# Design review: a nanobody against a Desulfobacteraceae methyltransferase

The target was a SAM-dependent MTase RsmB/NOP-type domain-containing protein from unclassified Desulfobacteraceae, possibly only one domain of it.

Target sequence: MTGPRKAKLVELQKRTILRGYDLLKVKGTMVYATCTYHPLENEAVVDYLLKNREAELLPIETGPAGEPGLTQWQKEHYDRSLQKTVRFYPHRLDSVGFFMARIGKPG

Starting nanobody: QVQLVESGGGLVQAGGSLRLSCAASGITDSIRLDAWYRQDPGKQRALVARINTGGFTRYDDSVKGRFTISRDNAKNTVHLQMNSLKPEDTAVYYCNAFDNRTPRDYWGQGTQVTVSS

The two are predicted to dock like this:
Amino acid sequence: MTGPRKAKLVELQKRTILRGYDLLKVKGTMVYATCTYHPLENEAVVDYLLKNREAELLPIETGPAGEPGLTQWQKEHYDRSLQKTVRFYPHRLDSVGFFMARIGKPG
Amino acid sequence: QVQLVESGGGLVQAGGSLRLSCAASGITDSIRLDAWYRQDPGKQRALVARINTGGFTRYDDSVKGRFTISRDNAKNTVHLQMNSLKPEDTAVYYCNAFDNRTPRDYWGQGTQVTVSS
Repeated sequence: MTGPRKAKLVELQKRTILRGYDLLKVKGTMVYATCTYHPLENEAVVDYLLKNREAELLPIETGPAGEPGLTQWQKEHYDRSLQKTVRFYPHRLDSVGFFMARIGKPG
Repeated sequence: QVQLVESGGGLVQAGGSLRLSCAASGITDSIRLDAWYRQDPGKQRALVARINTGGFTRYDDSVKGRFTISRDNAKNTVHLQMNSLKPEDTAVYYCNAFDNRTPRDYWGQGTQVTVSS
């Protein structure tokens, strides 16, 4: 995925996560997940939600295979709650790597 | 060196108000003041109020409607306005900062709030 095509994908992901959140009932939950590692498609999209909606991140039980999501990438600083998101890497799993965020709408 | 200094604690009668302040020094662009916690004797620190990077606030249910967190990014300060204080609010109050880069938390030394009946 190269520059202009990645920018369009990230913009779609941002619009999609907002719409998904807006459709949640109060105290409802949703999952944002991708099969990619790039922070722009993952932590940045979730951080965008946190900056634009009163959303909260919920813990995910993964055991030792998962790692916390990033709170910084290059010059970008993400909300501290991104530590509750999870990354999985391919060489530790017999599967594709992925990112997962569990998102709640507080009451 | 990152240093957080709380102020504004003290003794107040029930129904009264206090305004806590926390000033940070030695901080970089990756470090942000964003929360107040309190600690009752014999218990772990518990979140009282948090303000996220988008400016949204969250409060413990026991303080909703009575306490207000605010942040001044230009002065590197965070405040907790505490109104309608109750004896149950008696605790040591700590401000908290998060460093995105490391990552790690920083804590102040705390300020005592005592609410008498």

Numbering is sequential along each chain. All structures and binding changes described here were computed, and none was checked by experiment.

The site combined two helical patches of the target (D47 to N52, and R80 with Q83) with loop residues, including R53 to E56, T71, Q72, H77 to D79 and P106. The nanobody's CDR1 reached target H77, CDR2 lay along L50 to E56 and D79, and CDR3 covered T71, Q72, H77 and Q83. All three loops approached target R80. A script chose the mutations, applying each set to the best design so far.

## 1. G54N/R58W/N100D

Binder G54 grazed target L50 and K51, while binder R58 formed a salt bridge with target E56 and rested on P106. Binder N100 hydrogen-bonded to target T71 and Y78 and packed against H77. The design ranked far lower than the start and had no reliable pose. Burying a new charge at position 100 may have been costly, but any of the three mutations could have been responsible.

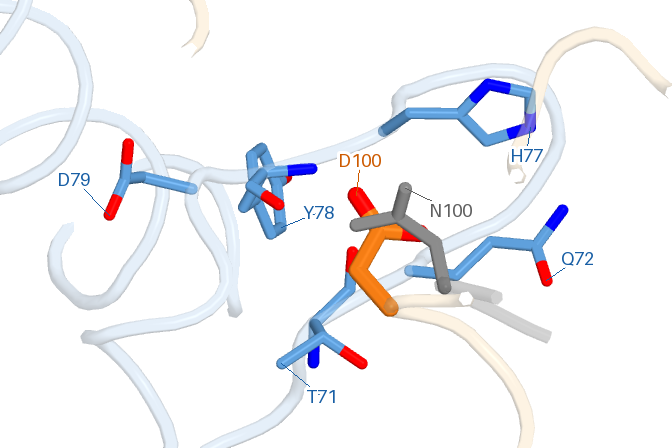
N100D overlaid on the earlier pose near target T71, H77 and Y78, with the old side chain gray, the new one orange and target residues blue. Here and below, any dashes link polar atoms that lie close in one sampled model; the text goes by what most predictions agree on, which may be fewer bonds.

## 2. D29S/S30A/N96Q

Binder D29 made a backbone hydrogen bond to target H77, which binder S30 only brushed, and binder N96 hydrogen-bonded to target R80. Predicted affinity was higher, and this became the best design so far. A30 now packed against H77, while S29 and Q96 kept only faint contact with their partners. The added nonpolar contact may have helped, but the gain belonged to the set.

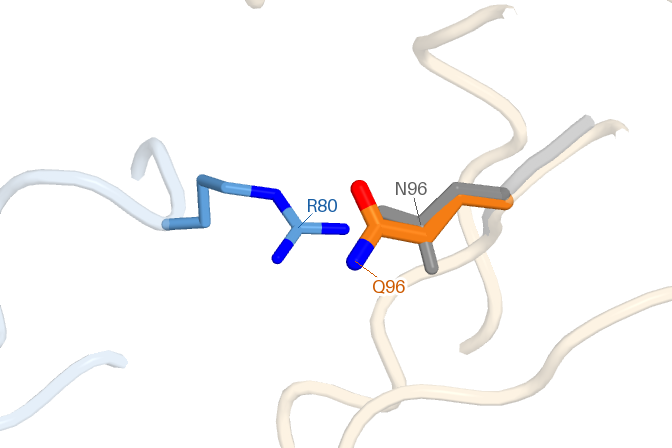
N96Q beside target R80.

## 3. F56R

Binder F56 lay against target N52, R53 and E54. The mutation was predicted to be strongly deleterious, leaving the binding mode uncertain. A flat ring probably suited this stretch better than a flexible cation, which would also sit near target K51 and R53.

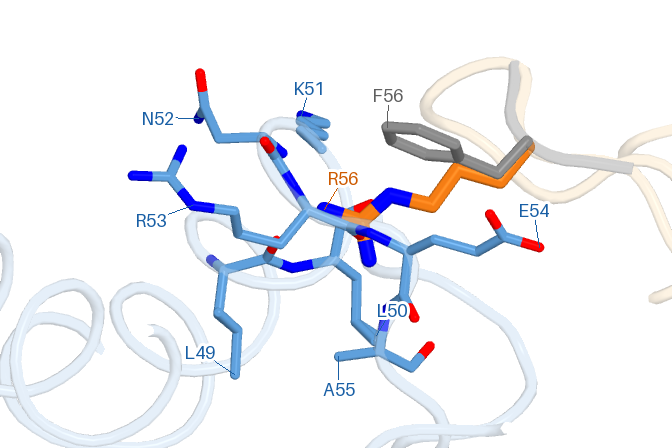
F56R overlaid on the earlier pose near target N52, R53 and E54.

## 4. D34M/F98Q/R101F

Binder D34 formed a salt bridge with target R80, binder F98 packed against target T71, R80 and Q83, and binder R101 leaned on target Q72. The design was predicted to bind much worse and could not be placed reliably. Removing both a countercharge and an aromatic neighbor from R80 was a plausible cause.

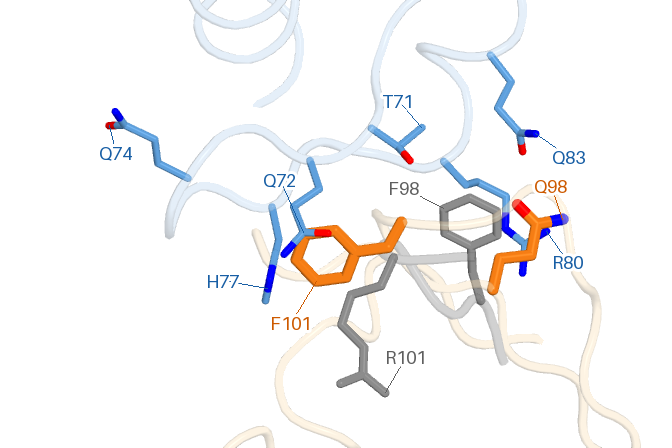
F98Q and R101F overlaid on the earlier pose near target T71, Q72, R80 and Q83.

## 5. D34E/F56L/N100Q

These mutations altered binder D34's salt bridge to target R80, F56's packing on target N52 to E54, and N100's hydrogen bonds to target T71 and Y78. Predicted affinity was far lower, with no trustworthy pose. Each mutation kept the general chemistry, suggesting that length or shape mattered at one or more of these positions.

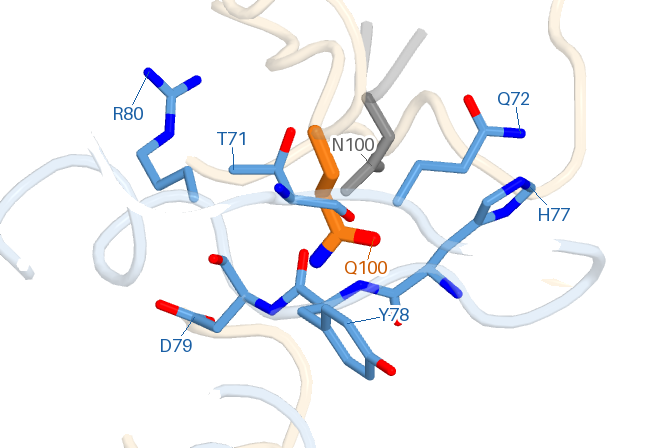
N100Q overlaid on the earlier pose near target T71, H77 and Y78.

## 6. A30S/R101Q

Binder A30 packed against target H77, and binder R101 against target Q72. The pair ranked much lower and left the pose unresolved. Serine at position 30 had been compatible with a pose in the starting design, so suspicion fell more on losing the long arginine side chain.

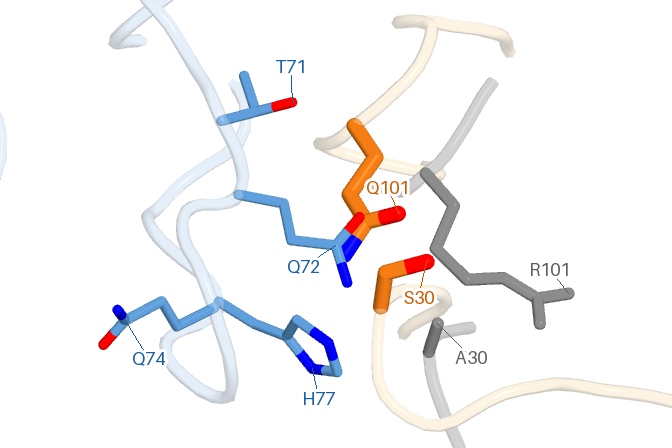
R101Q and A30S overlaid on the earlier pose near target Q72 and H77.

## 7. T53S/T57N/R101S

Binder T53 packed against target D79 and hydrogen-bonded to it through both backbone and side chain. Binder T57 skimmed target E54, and R101 rested on target Q72. The set was predicted to be highly deleterious, and no dependable complex emerged. Shortening residues 53 and 101 may have removed packing on both sides of the site.

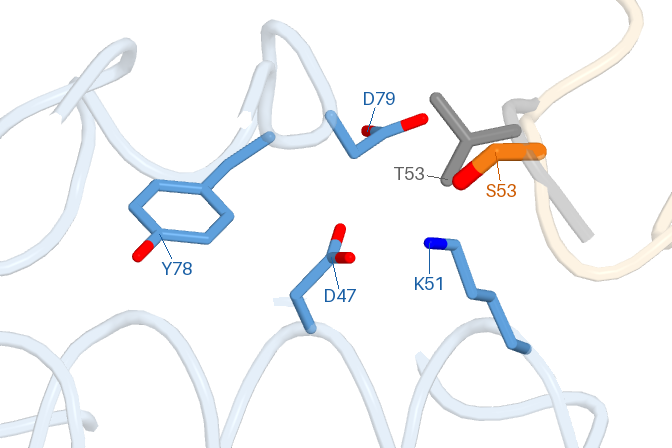
T53S overlaid on the earlier pose near target D47, K51, Y78 and D79.

## 8. T53L

Here binder T53, with its hydrogen bonds to target D79, was changed alone. The design was predicted to bind worse. L53 packed against target K51, Y78 and D79, and binder N52, F56 and R58 gained contacts, but both hydrogen bonds to D79 disappeared. The extra packing apparently did not make up for them.

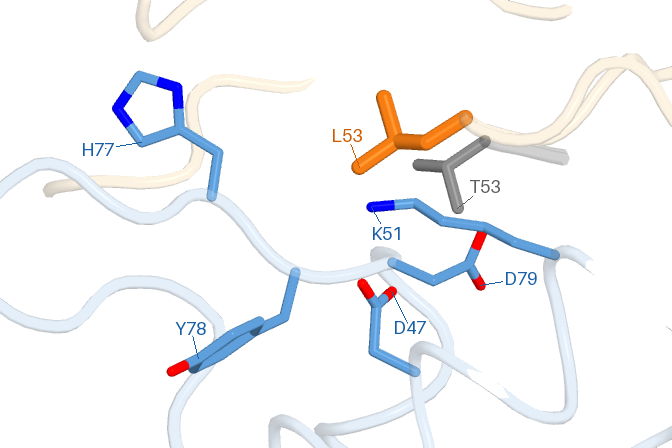
T53L among target K51, Y78 and D79.

## 9. R50K/T53I/F98Y

Binder R50 sat close to the like-charged target R80, T53 bonded to target D79, and F98 covered target T71, R80 and Q83. The design ranked far lower, without a credible pose. Tyrosine's hydroxyl may have crowded a snug site, though the three effects could not be separated.

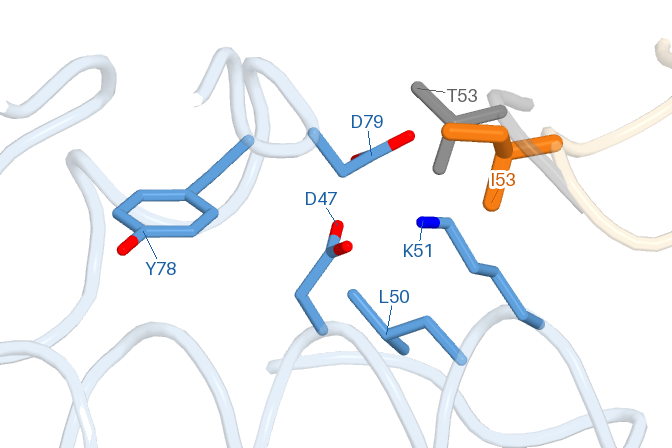
T53I near target D47, K51, Y78 and D79.

## 10. R58F/D105N

Binder R58 and D105 formed salt bridges with target E56 and R80, respectively. Predicted affinity was much lower. F58 packed against target E54, A55, E56 and P106, and N105 kept a hydrogen bond to R80. Binder R50 even gained a salt bridge to target D79. Neutralizing R80's partner or setting a hydrophobic ring among glutamates may have outweighed these gains.

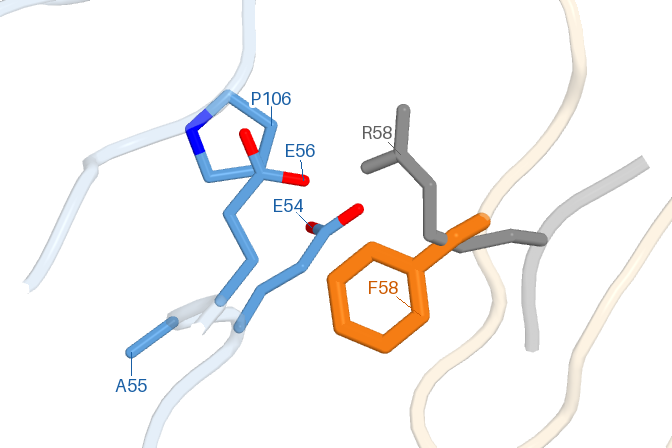
R58F against target E54, A55, E56 and P106.

## 11. R50D/P103T

Binder R50 lay near target R80, and binder P103 lightly touched target T71 and Q83. The pair was predicted to be strongly deleterious, and the pose became uncertain. An acid near R80 looked attractive on charge alone, but it may have clashed electrostatically with binder D34, or losing the proline may have loosened CDR3.

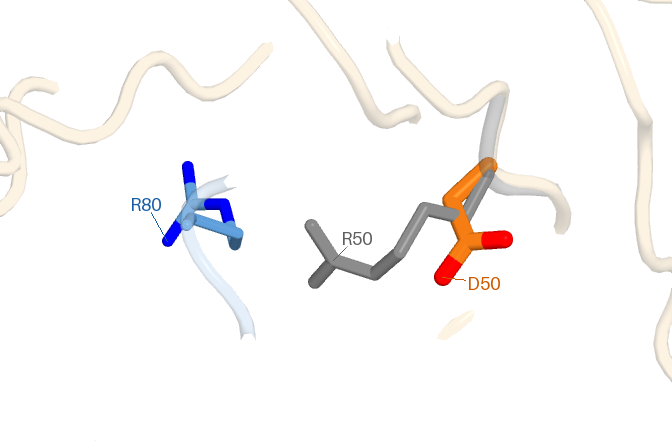
R50D overlaid on the earlier pose beside target R80.

## 12. R32L/T53A/T57G

Binder R32 and T57 made only glancing contact with target H77 and E54, while T53 bonded to target D79. The design was predicted to bind far worse and had no settled placement. Alanine offered less packing and no hydroxyl, and glycine may have made CDR2 more flexible.

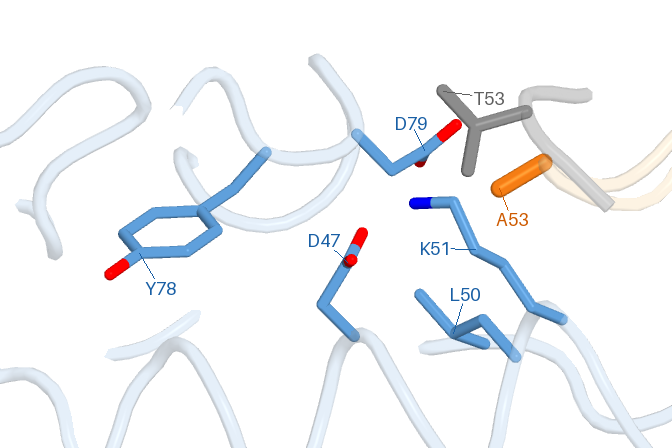
T53A near target D47, K51, Y78 and D79.

## 13. S29D/T53S/Q96N

Binder S29 and Q96, which just reached target H77 and R80, reverted to their starting residues, and T53 beside target D79 lost its methyl group. The design ranked much lower. N96 regained its hydrogen bond to R80, but D29 only brushed H77, and S53 made little contact with target D47, K51 or D79. Weaker anchoring at position 53 probably contributed, as might the reversions.

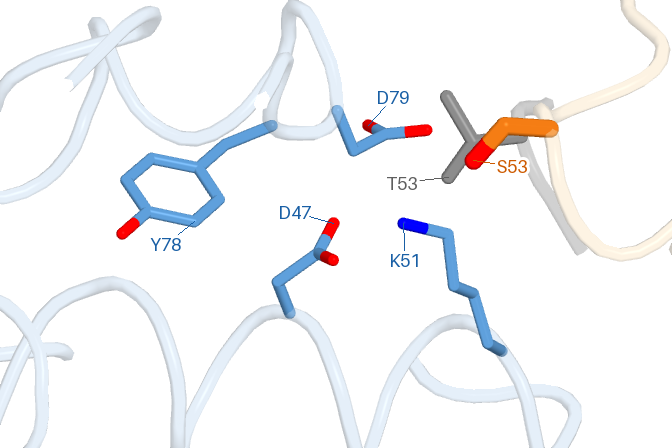
T53S near target D47, K51 and D79.

## 14. F56L/A97P

Binder F56 packed along target N52 to E54, and binder A97 was at the edge of contact with target R80. Predicted affinity was far lower, with no convincing pose. This again suggested a need for the ring at position 56, although proline could also have distorted the base of CDR3.

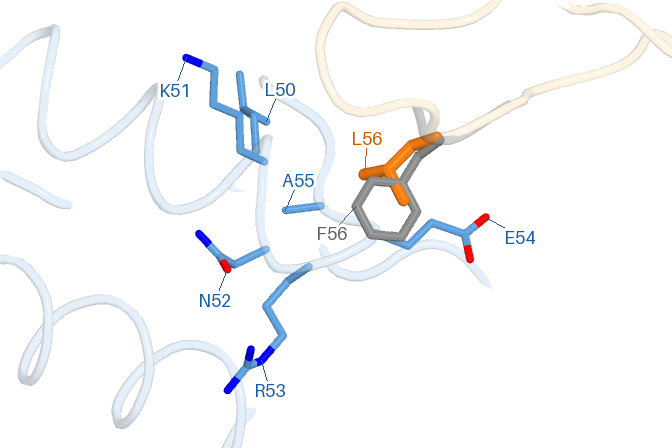
F56L overlaid on the earlier pose near target N52, R53 and E54.

## 15. A30G/T53I

Binder A30 packed against target H77, and T53 hydrogen-bonded to target D79. The pair was predicted to be beneficial and became the best design so far. G30 hardly touched H77, but I53 packed against target D47, K51, Y78 and D79 while keeping the backbone hydrogen bond. Isoleucine is β-branched like threonine, which may have preserved a geometry that leucine lost. Glycine's share was unknown, and design 9 had shown that I53 did not help in every combination.

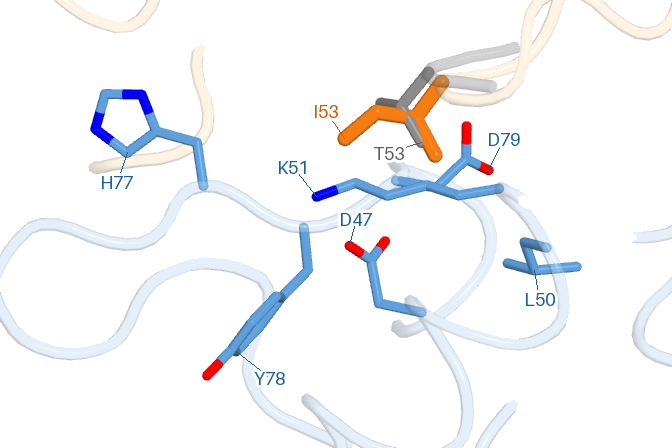
T53I among target D47, K51, Y78 and D79.

## 16. N100S

Binder N100 hydrogen-bonded to the backbone of target T71 and Y78 and packed against H77. The design was predicted to bind better, and the mutation was carried forward. S100 kept the backbone bond to T71, packed against T71 and H77, and gave up the Y78 bond for one to H77. Binder S29 also gained a hydrogen bond to H77, and R101 now packed against it. The smaller side chain probably let both loops close around the histidine.

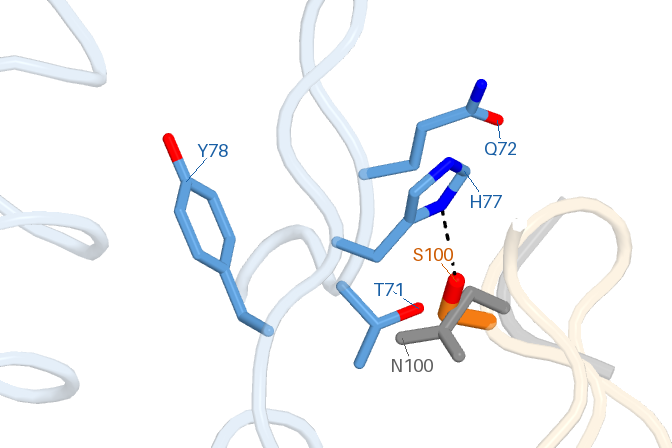
N100S near target T71, H77 and Y78.

## 17. R58F

By this point binder R58 formed a salt bridge with target E54 and rested on P106. The mutation was predicted to be severely deleterious, and no reliable pose remained. As in design 10, a hydrophobic ring seemed a poor match for this acidic edge.

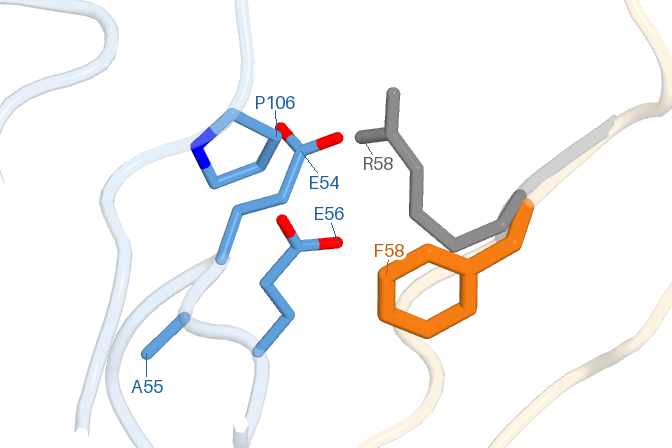
R58F overlaid on the earlier pose near target E54, E56 and P106.

## 18. R58H

The same binder R58, in contact with target E54 and P106, became histidine. The mutation was predicted to be roughly neutral and was not kept. H58 made no persistent contact with the target, and binder S100 lost its packing on target H77. The salt bridge therefore appeared dispensable, and phenylalanine's penalty more likely came from its bulk or hydrophobicity.

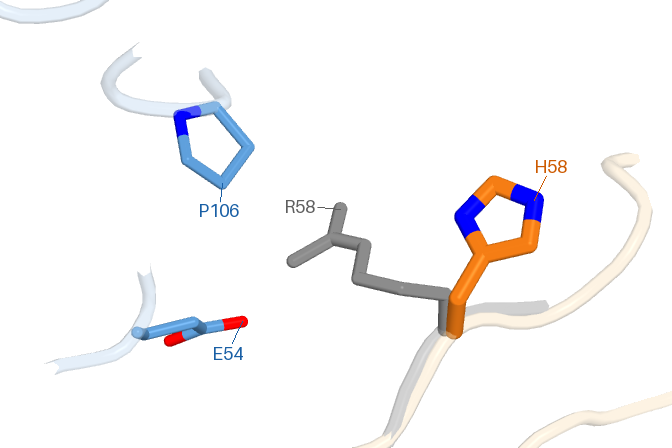
R58H near target E54 and P106.

## 19. D34L/R50E

Binder D34 formed a salt bridge with target R80, and binder R50 packed against the same arginine despite their like charges. The design ranked far lower and could not be positioned with confidence. An acid at position 50 apparently could not substitute for the one at 34.

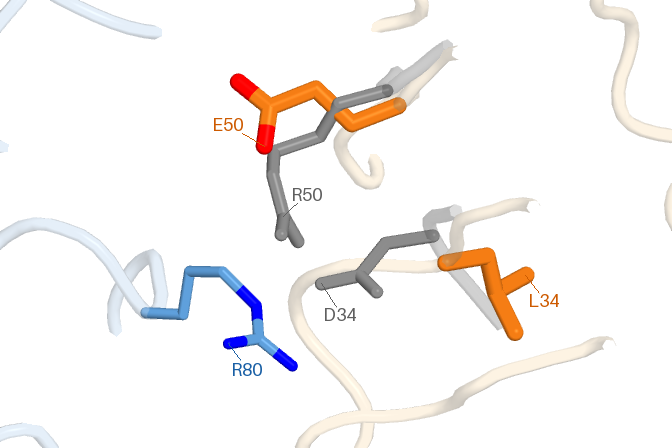
R50E and D34L overlaid on the earlier pose beside target R80.

## The best design and what the target wants

Design 16 was the best overall. It carried D29S/S30G/T53I/N96Q/N100S and ranked far higher than the start, with a confidently modelled interface.

Final nanobody: QVQLVESGGGLVQAGGSLRLSCAASGITSGIRLDAWYRQDPGKQRALVARINIGGFTRYDDSVKGRFTISRDNAKNTVHLQMNSLKPEDTAVYYCQAFDSRTPRDYWGQGTQVTVSS

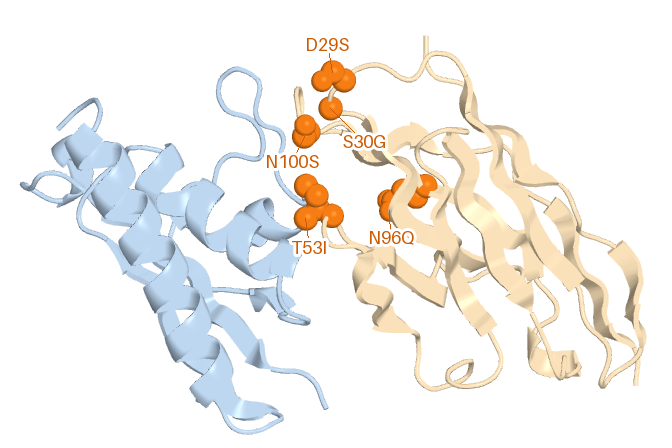
The final complex, with the target pale blue, the binder pale orange and side chains that differ from the start as orange spheres.

The predictions favored surrounding target R80 with acids at binder positions 34 and 105, phenylalanine at 98, arginine at 50 and a hydrogen bond from Q96. Every design that changed D34, R50, F98 or D105 ranked far lower, though each carried other mutations too.

In CDR2, they favored an aromatic F56 against target N52 to E54 and a β-branched I53 that packed while keeping its backbone bond to target D79. Binder R32 also formed a salt bridge with D79 in the final model. Around target H77, the preferred arrangement was small polar residues at binder positions 29 and 100, with the long R101 spanning target Q72 and H77. Position 58 accepted polar arginine or histidine.

The clearest mutations to avoid, each predicted to be deleterious on its own, were F56R, R58F and, less severely, T53L. Shrinking residue 53 or replacing R101 also fared badly, but only combinations were tried.